# Fitting a minibinder to a ResA-related oxidoreductase

An arginine stands directly after the Cys-Pro-Pro-Cys motif of the target, a ResA-related thiol:disulfide oxidoreductase from Brachybacterium. This positive charge borders a patch of alanine, proline and phenylalanine, which a 67-residue minibinder was modelled to cover.

Target sequence: MEIPPEVRAAPLEVRGTTYSGDDFDSAALRGAPLVINVWYASCPPCRVEAPALKAVHADYGPPGVEFVGVNTRDKAGPAAAFEETFGITYPSIPDPDGAVIASMDGSVSPNAVPTTLILDAEGRVAARITNAADQSTLESLLDAVLEEGA

Starting binder: MTLKERFKEAGEELKRKDPEVYEDFKEEYLDQPEFKSMLDNEDSLSPKVYDQLAFILELLQVQVKKQ

A model of the two together, with the target as the first chain:
């Protein structure tokens, strides 16, 4: 679902400590679009979309577009295993108690995994993809959001 | 080999190579009663459930083969 700029809600804030121990705060990343991917390792559609996320991150990733995962279930071991299997190199925040998801103002249902949000450069939700994302959809949405900031 | 035997083999190897990661897999999957039941009843599993277990095994095996 693509959201026109004139009706986007207030900026979304995503904060937490990543699996690597780094602090992540989406408010520090204003000025660039942000892809937020909600996932867990044993999720079959998360497996389906992972190659597309890798490819889009390789083509669009920092400094152009920022990427972060929010992992709803996994301890560090299974999360790392998934990431290594699919070549995912952007960070993820563990969210087993759902606090990060809850702070997203209803943009993500805890039962709707995977979900991919694309935030514009001002941090507003510009697109939401429920179910497995594909590469061409991600690229189209990111191209549109990037053109808005040009 | 059965999935149960394959999980045991890979789990023992991972425990030796990276006990912290092994413990994560153990707590999240291997010790869960429903996971054990599925492995004990491999011949009764739907193809989708079998594929999910096979994928978890693949994740464990990736960690075993990691340098």
């Amino acid at each position: 679902m693509e959201i026109p700029p004139e009706v986007r809600a207030a900026p979304l804030e995503v904060r937490g400590t990543t699996y690597s121990g780094d602090d992540f705060d989406s408010a520090a990343l204003r000025g660039a679009p942000l892809v937020i991917n909600v996932w867990y390792a044993s999720c079959p559609p998360c497996r389906v979309e992972a190659p597309a996320l890798k490819a889009v991150h390789a083509d669009y990733g920092p400094p152009g577009v920022e990427f972060v995962g929010v992992n709803t279930r996994d301890k560090a071991g299974p999360a790392a295993a998934f990431e290594e299997t699919f070549g995912i190199t952007y960070p993820s925040i563990p969210d087993p108690d759902g606090a990060v998801i809850a702070s997203m103002d209803g943009s993500v249902s805890p039962n709707a995994v995977p979900t991919t949000l694309i935030l514009d450069a001002e941090g507003r939700v510009a697109a939401r993809i429920t179910n497995a994302a594909d590469q061409s959809t991600l690229e189209s949405l990111l191209d549109a959001v990037l053109e808005e900031g040009a | 080999m059965t999935l149960k035997e394959r999980f045991k083999e890979a789990g023992e190897e991972l425990k030796r190579k990276d006990p912290e990661v092994y413990e994560d897999f153990k707590e999240e999957y291997l010790d869960q009663p429903e996971f054990k039941s599925m492995l004990d009843n491999e011949d009764s599993l739907s193809p989708k459930v079998y594929d999910q277990l096979a994928f978890i095994l693949e994740l464990l095996q990736v960690q075993v083969k990691k340098q």

All structures and binding effects described here were computed, not measured.

The arginine, R47, shared a helix with P44, while another target helix presented G77, P78, A81, F82, E84, T85 and F86. Loops supplied A41, S42 and R73 to K75. The binder's second helix lay along target D74 to P78, and its fourth reached from P44 across to E84. Each variant was built on the best design so far, called the working design, and compared with it. All changes were made in the binder.

## 1. E27F+Y29I+L59T

The predicted outcome of E27F+Y29I+L59T was a large loss of affinity. Binder E27 had formed a salt bridge with target K75, Y29 had rested against S42 and P78, and L59 against A41, A81 and F82. The variant could not be placed reliably. Removing a charge pair while shrinking side chains on both helices may have cost too much, and the starting binder was kept.

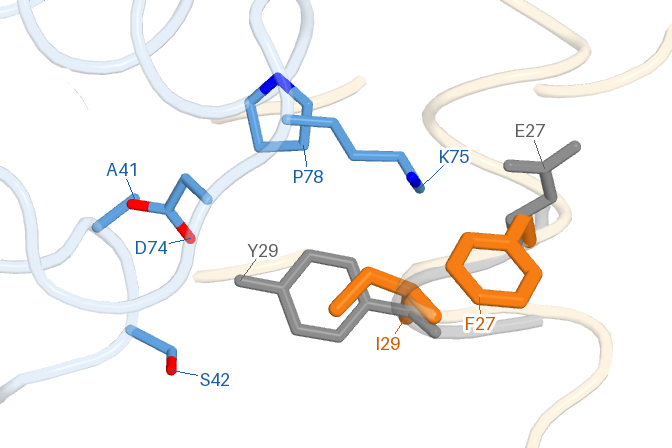
E27F and Y29I laid onto the earlier pose near S42, K75 and P78, with old side chains gray, new ones orange and target residues blue. These views use one predicted model apiece and draw its polar contacts as dashes; the text follows the consensus of the predictions, so the two can differ.

## 2. Q52N+K66R

Relative to the working design, Q52N+K66R seemed to strongly favor complex formation in the model. Binder Q52 had simply leaned on target P44, whereas the shorter asparagine hydrogen-bonded to R47 and the backbone of S42. R66 stayed against target E84 without the lysine's salt bridge, and binder F25 gained contact with G77. The hydrogen bonds were the likeliest explanation, although neither change was tried alone. Both were carried forward.

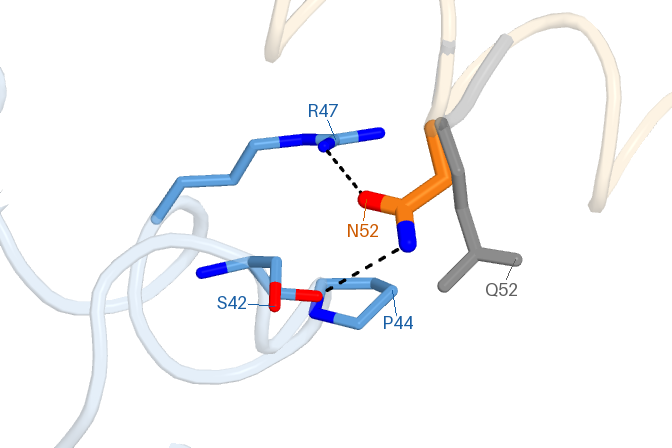
Q52N beside target S42, P44 and R47.

## 3. D24E+L59I

D24E+L59I gave a much worse predicted binder and was dropped. Binder D24 had touched target K75, G77 and P78 and hydrogen-bonded to the G77 backbone; glutamate kept only K75. I59 added P78 to the leucine's A81 and F82, but binder F25 lost G77. A short carboxylate suits the exposed backbone amides at the start of a helix, so the extra methylene may have overshot.

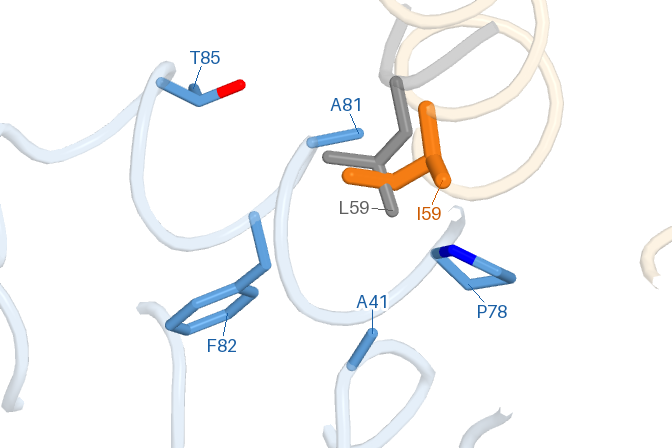
L59I among target P78, A81 and F82.

## 4. Y29D+F55L+R66Q

The predicted binding outlook for Y29D+F55L+R66Q was strongly negative, and it was set aside. Binder Y29 had covered target S42 and P78, F55 had lain against R47, F82 and F86, and R66 against E84. No dependable complex emerged, leaving the cause open, but the variant gave up two aromatic rings and a charge complementary to E84.

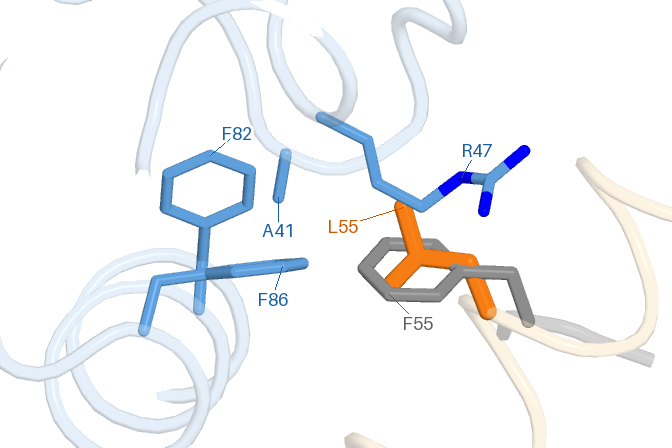
F55L near target R47, F82 and F86.

## 5. R6Q+N52F+L59F

With R6Q+N52F+L59F, predicted affinity went sharply down. Binder R6, on the first helix, had no lasting target contact. Phenylalanine could not reproduce N52's hydrogen bonds to target S42 and R47, and L59F added bulk where leucine had met A81 and F82. The binder's placement became uncertain, and the working design stood.

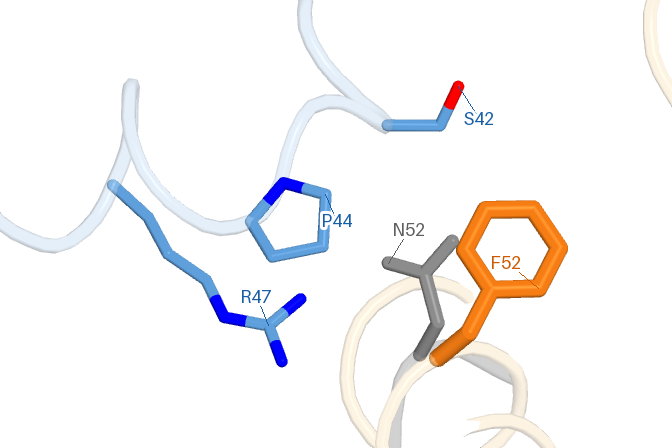
N52F laid onto the earlier pose beside target S42, P44 and R47.

## 6. F25L+D51E+N52L

For F25L+D51E+N52L, the prediction was a large loss of affinity, again without a trustworthy pose. Binder F25 had covered target G77, P78 and A81, while D51 only grazed R47 in the working design. Leucine resembles asparagine in size but has no polar group to offer S42 or R47, which may have contributed. None of the changes was kept.

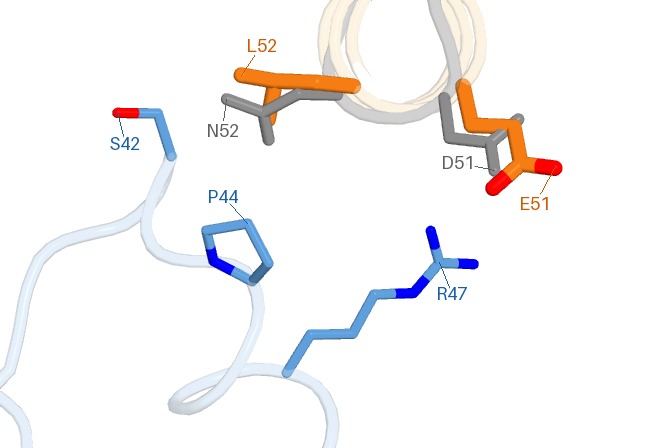
N52L and D51E near target S42, P44 and R47.

## 7. F25M

Compared with the working design, F25M was predicted to strongly disfavor complex formation. The binder's phenylalanine had spanned target G77, P78 and A81, but methionine reached only P78. As this change came alone, the loss belonged to position 25. A broad ring probably covers such small residues better than a flexible chain, and F25 stayed.

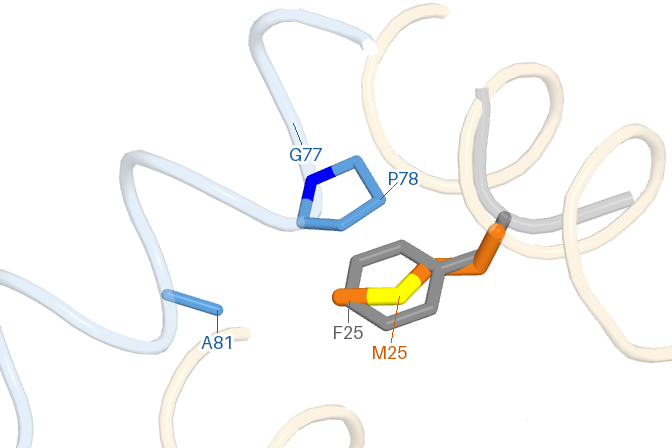
F25M facing target G77, P78 and A81.

## 8. Y29I+N52D+F55W

Y29I+N52D+F55W made a far worse binder in the model and was discarded. Binder W55 kept the phenylalanine's contacts, added target T85 and hydrogen-bonded to the A41 backbone. Binder D51 also regained a salt bridge with R47, and L59 touched A41. However, I29 lost S42 and P78, and D52 only brushed P44, without the asparagine's hydrogen bonds. Those losses may have outweighed the gains, so tryptophan's own effect remained unknown.

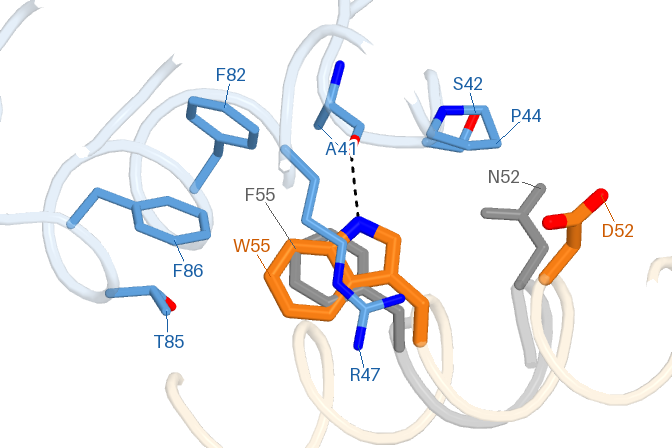
F55W and N52D near target A41, S42, P44, R47, F82 and F86.

## 9. F25M+I56L+L59Y

The computed binding outlook for F25M+I56L+L59Y was very poor, with no settled arrangement on the target. F25M had already been costly alone. Here it came with a reshaping of binder I56, which had touched target S42, and a large ring where L59 had met A81 and F82. Their separate effects could not be read, and all were dropped.

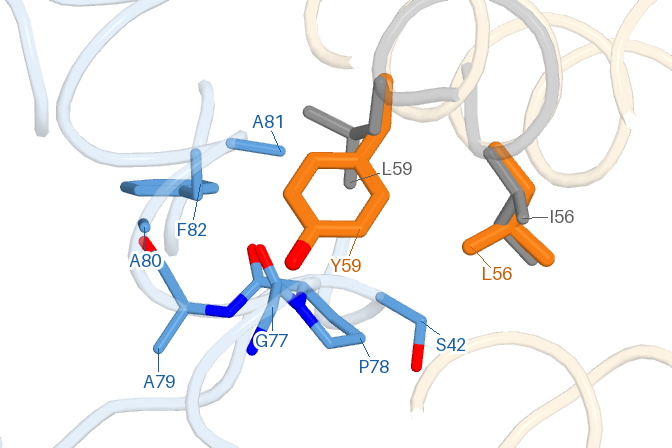
L59Y and I56L laid onto the earlier pose near target S42, P78, A81 and F82.

## 10. M38Q

M38Q sent predicted affinity up and joined the working design. Position 38, on the binder's third helix, made no persistent target contact as either methionine or glutamine, so the contacts did not explain the gain. An indirect effect on the binder's fold was possible.

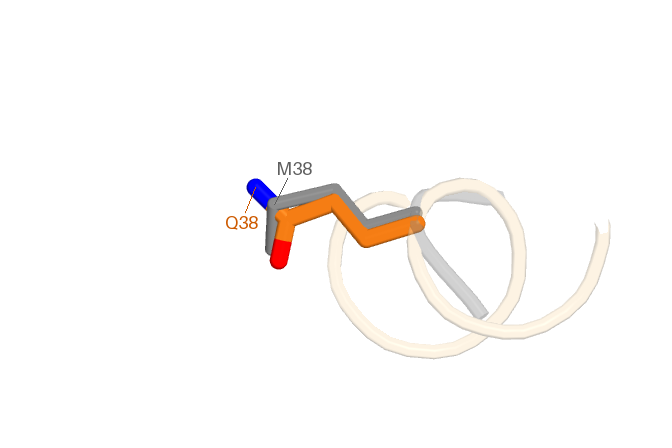
M38Q, with no target residue close enough to be drawn.

## 11. P19E+L30F+Q61H

The predicted result of P19E+L30F+Q61H was a gain of affinity, and all were carried forward. Positions 19 and 30 on the second helix and 61 on the fourth had no regular target contact before or after. Nearby, binder V62 came to touch target A81, and Q63 hydrogen-bonded to the G77 backbone. The helices may have settled differently, though no single change could be credited.

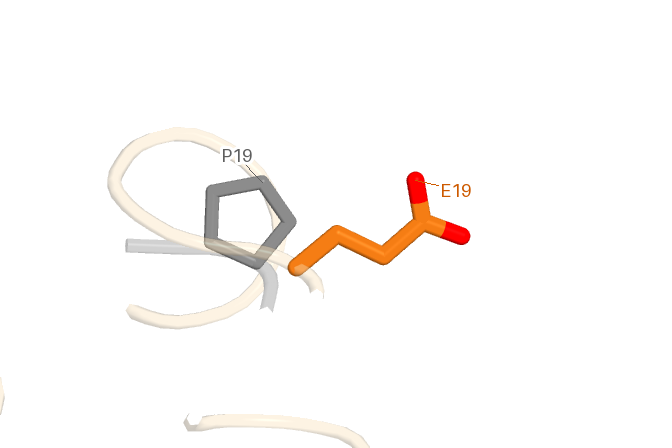
P19E, with no target residue within drawing range.

## 12. E28R+I56L

Against the working design, E28R+I56L appeared to strongly disfavor the modelled complex and was not kept. Binder E28 had touched target P78 and hydrogen-bonded to the K75 backbone, despite lying beside the like-charged D74. Arginine formed a salt bridge with D74 and a hydrogen bond to S42, and binder Y29 gained hydrogen bonds to both. Yet R28 gave up K75 and P78 and pressed against the positive R73, while L56 lost S42. Relieving one repulsion had apparently introduced another, although I56L may have shared the cost.

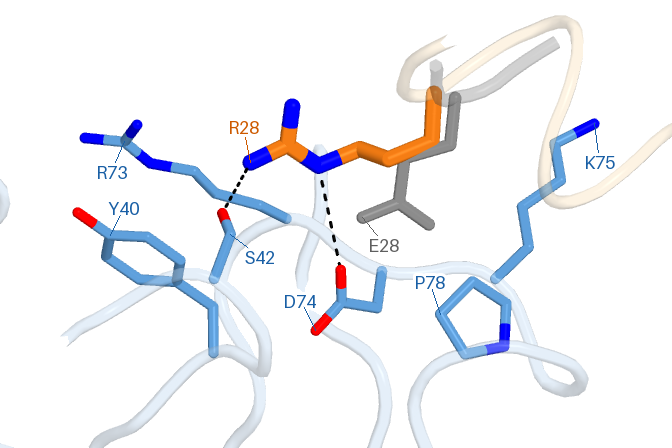
E28R among target S42, R73, D74, K75 and P78.

## 13. L59F

L59F alone produced a much worse predicted binder, so leucine stayed. The ring kept target A81 and F82 and added A41, T85 and F86, but binder F55 lost its contact with F82. The two binder rings probably competed for the same patch, showing that a side chain can touch more of the target and still fit less well.

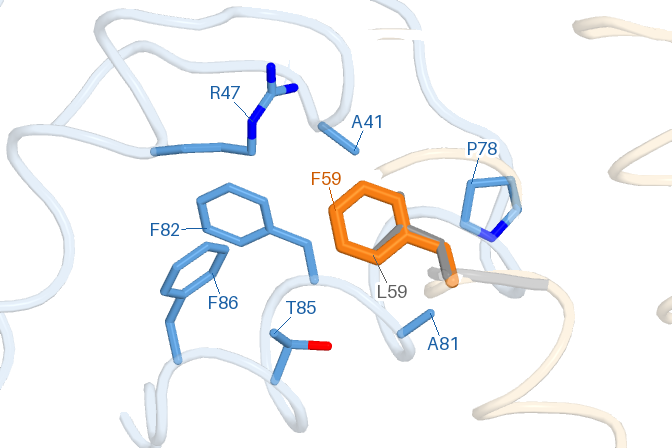
L59F among target A41, A81, F82, T85 and F86.

## 14. D24N+Y29L

For D24N+Y29L, the predicted binding outlook was strongly unfavorable. Binder N24 kept target K75 but lost the aspartate's contact and backbone hydrogen bond with G77, while L29 no longer held S42 or P78. On the fourth helix, N52 also lost its hydrogen bonds to S42 and R47, suggesting that the disturbance had spread across the interface. The working design was unchanged.

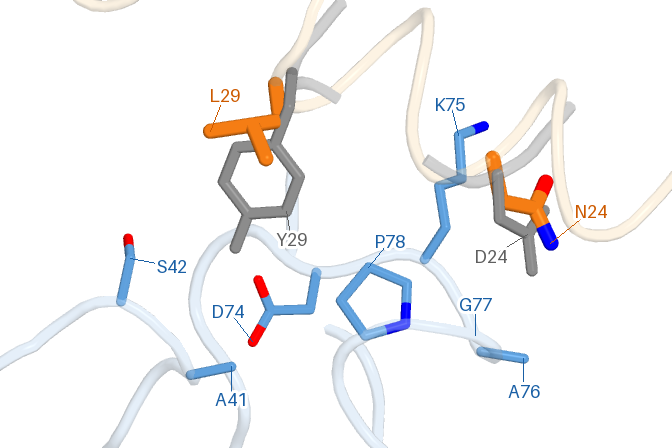
D24N and Y29L near target S42, K75, G77 and P78.

## 15. F55A+L59R+R66E

Predicted affinity dropped steeply with F55A+L59R+R66E, which found no convincing pose and was rejected. Alanine removed the ring that had met target R47, F82 and F86, and arginine brought a charge to the nonpolar A81 and F82. Binder R66, by then salt-bridged to target E84, became a like charge. Any of these could have contributed.

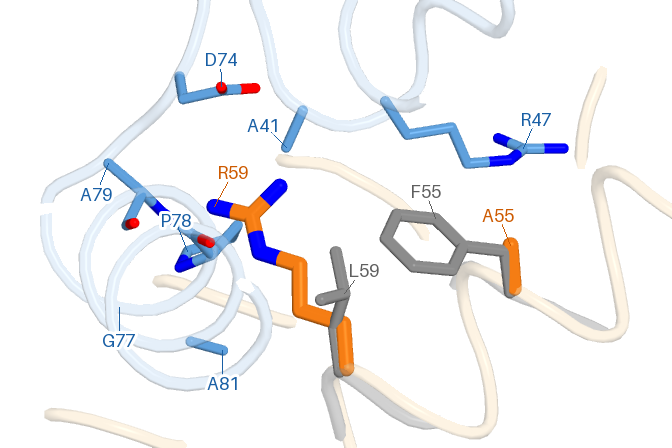
L59R and F55A laid onto the earlier pose near target R47, P78 and A81.

## 16. D24V+E58D

The computed outcome of D24V+E58D was a large loss of affinity, with the binder's position unresolved. Valine's side chain could not replace D24's hydrogen bond to the target G77 backbone, while binder E58 had only skimmed T85. Position 24 was therefore the likelier cause, though this was not isolated. Neither change was kept.

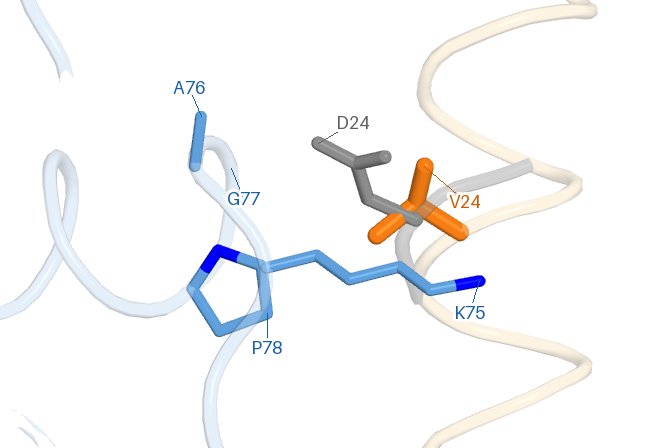
D24V beside target K75, G77 and P78.

## The resulting design

The best design was variant 11, carrying P19E+L30F+M38Q+Q52N+Q61H+K66R. It was predicted to bind far better than the starting binder, with a confidently modelled interface.

Final binder: MTLKERFKEAGEELKRKDEEVYEDFKEEYFDQPEFKSQLDNEDSLSPKVYDNLAFILELLHVQVKRQ

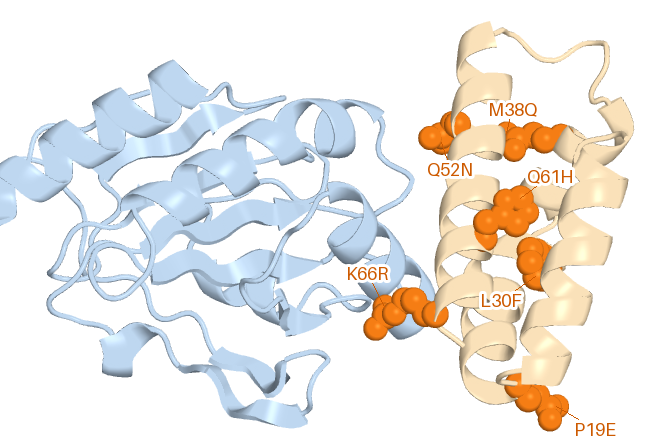
The whole final complex, with the target pale blue, the binder pale orange and side chains that differ from the start as orange spheres.

## What this target wants

The predictions favored a closely fitted nonpolar core: phenylalanine at binder position 25 over target G77 and P78, and leucine at 59 against A81 and F82. These had the clearest support, from single changes. Beside them, the best design retained F55 against R47, F82 and F86, Y29 against S42 and P78, and I56 against S42.

Around that core, the predictions favored short polar side chains that reached the target's backbone, with aspartate at 24 for G77 and asparagine at 52 for S42 and the R47 side chain. Binder E27 and E28 engaged K75, and a positive residue at 66 complemented E84. The evidence here came from combined changes and was less certain.

The predictions argued against a flexible chain at 25 or an aromatic ring at 59 and, more tentatively, against smaller residues at 29, nonpolar ones at 24 or 52, and arginine at 28. They also favored some changes outside the contact surface, while extra contacts offered no assurance of improvement when existing ones were displaced.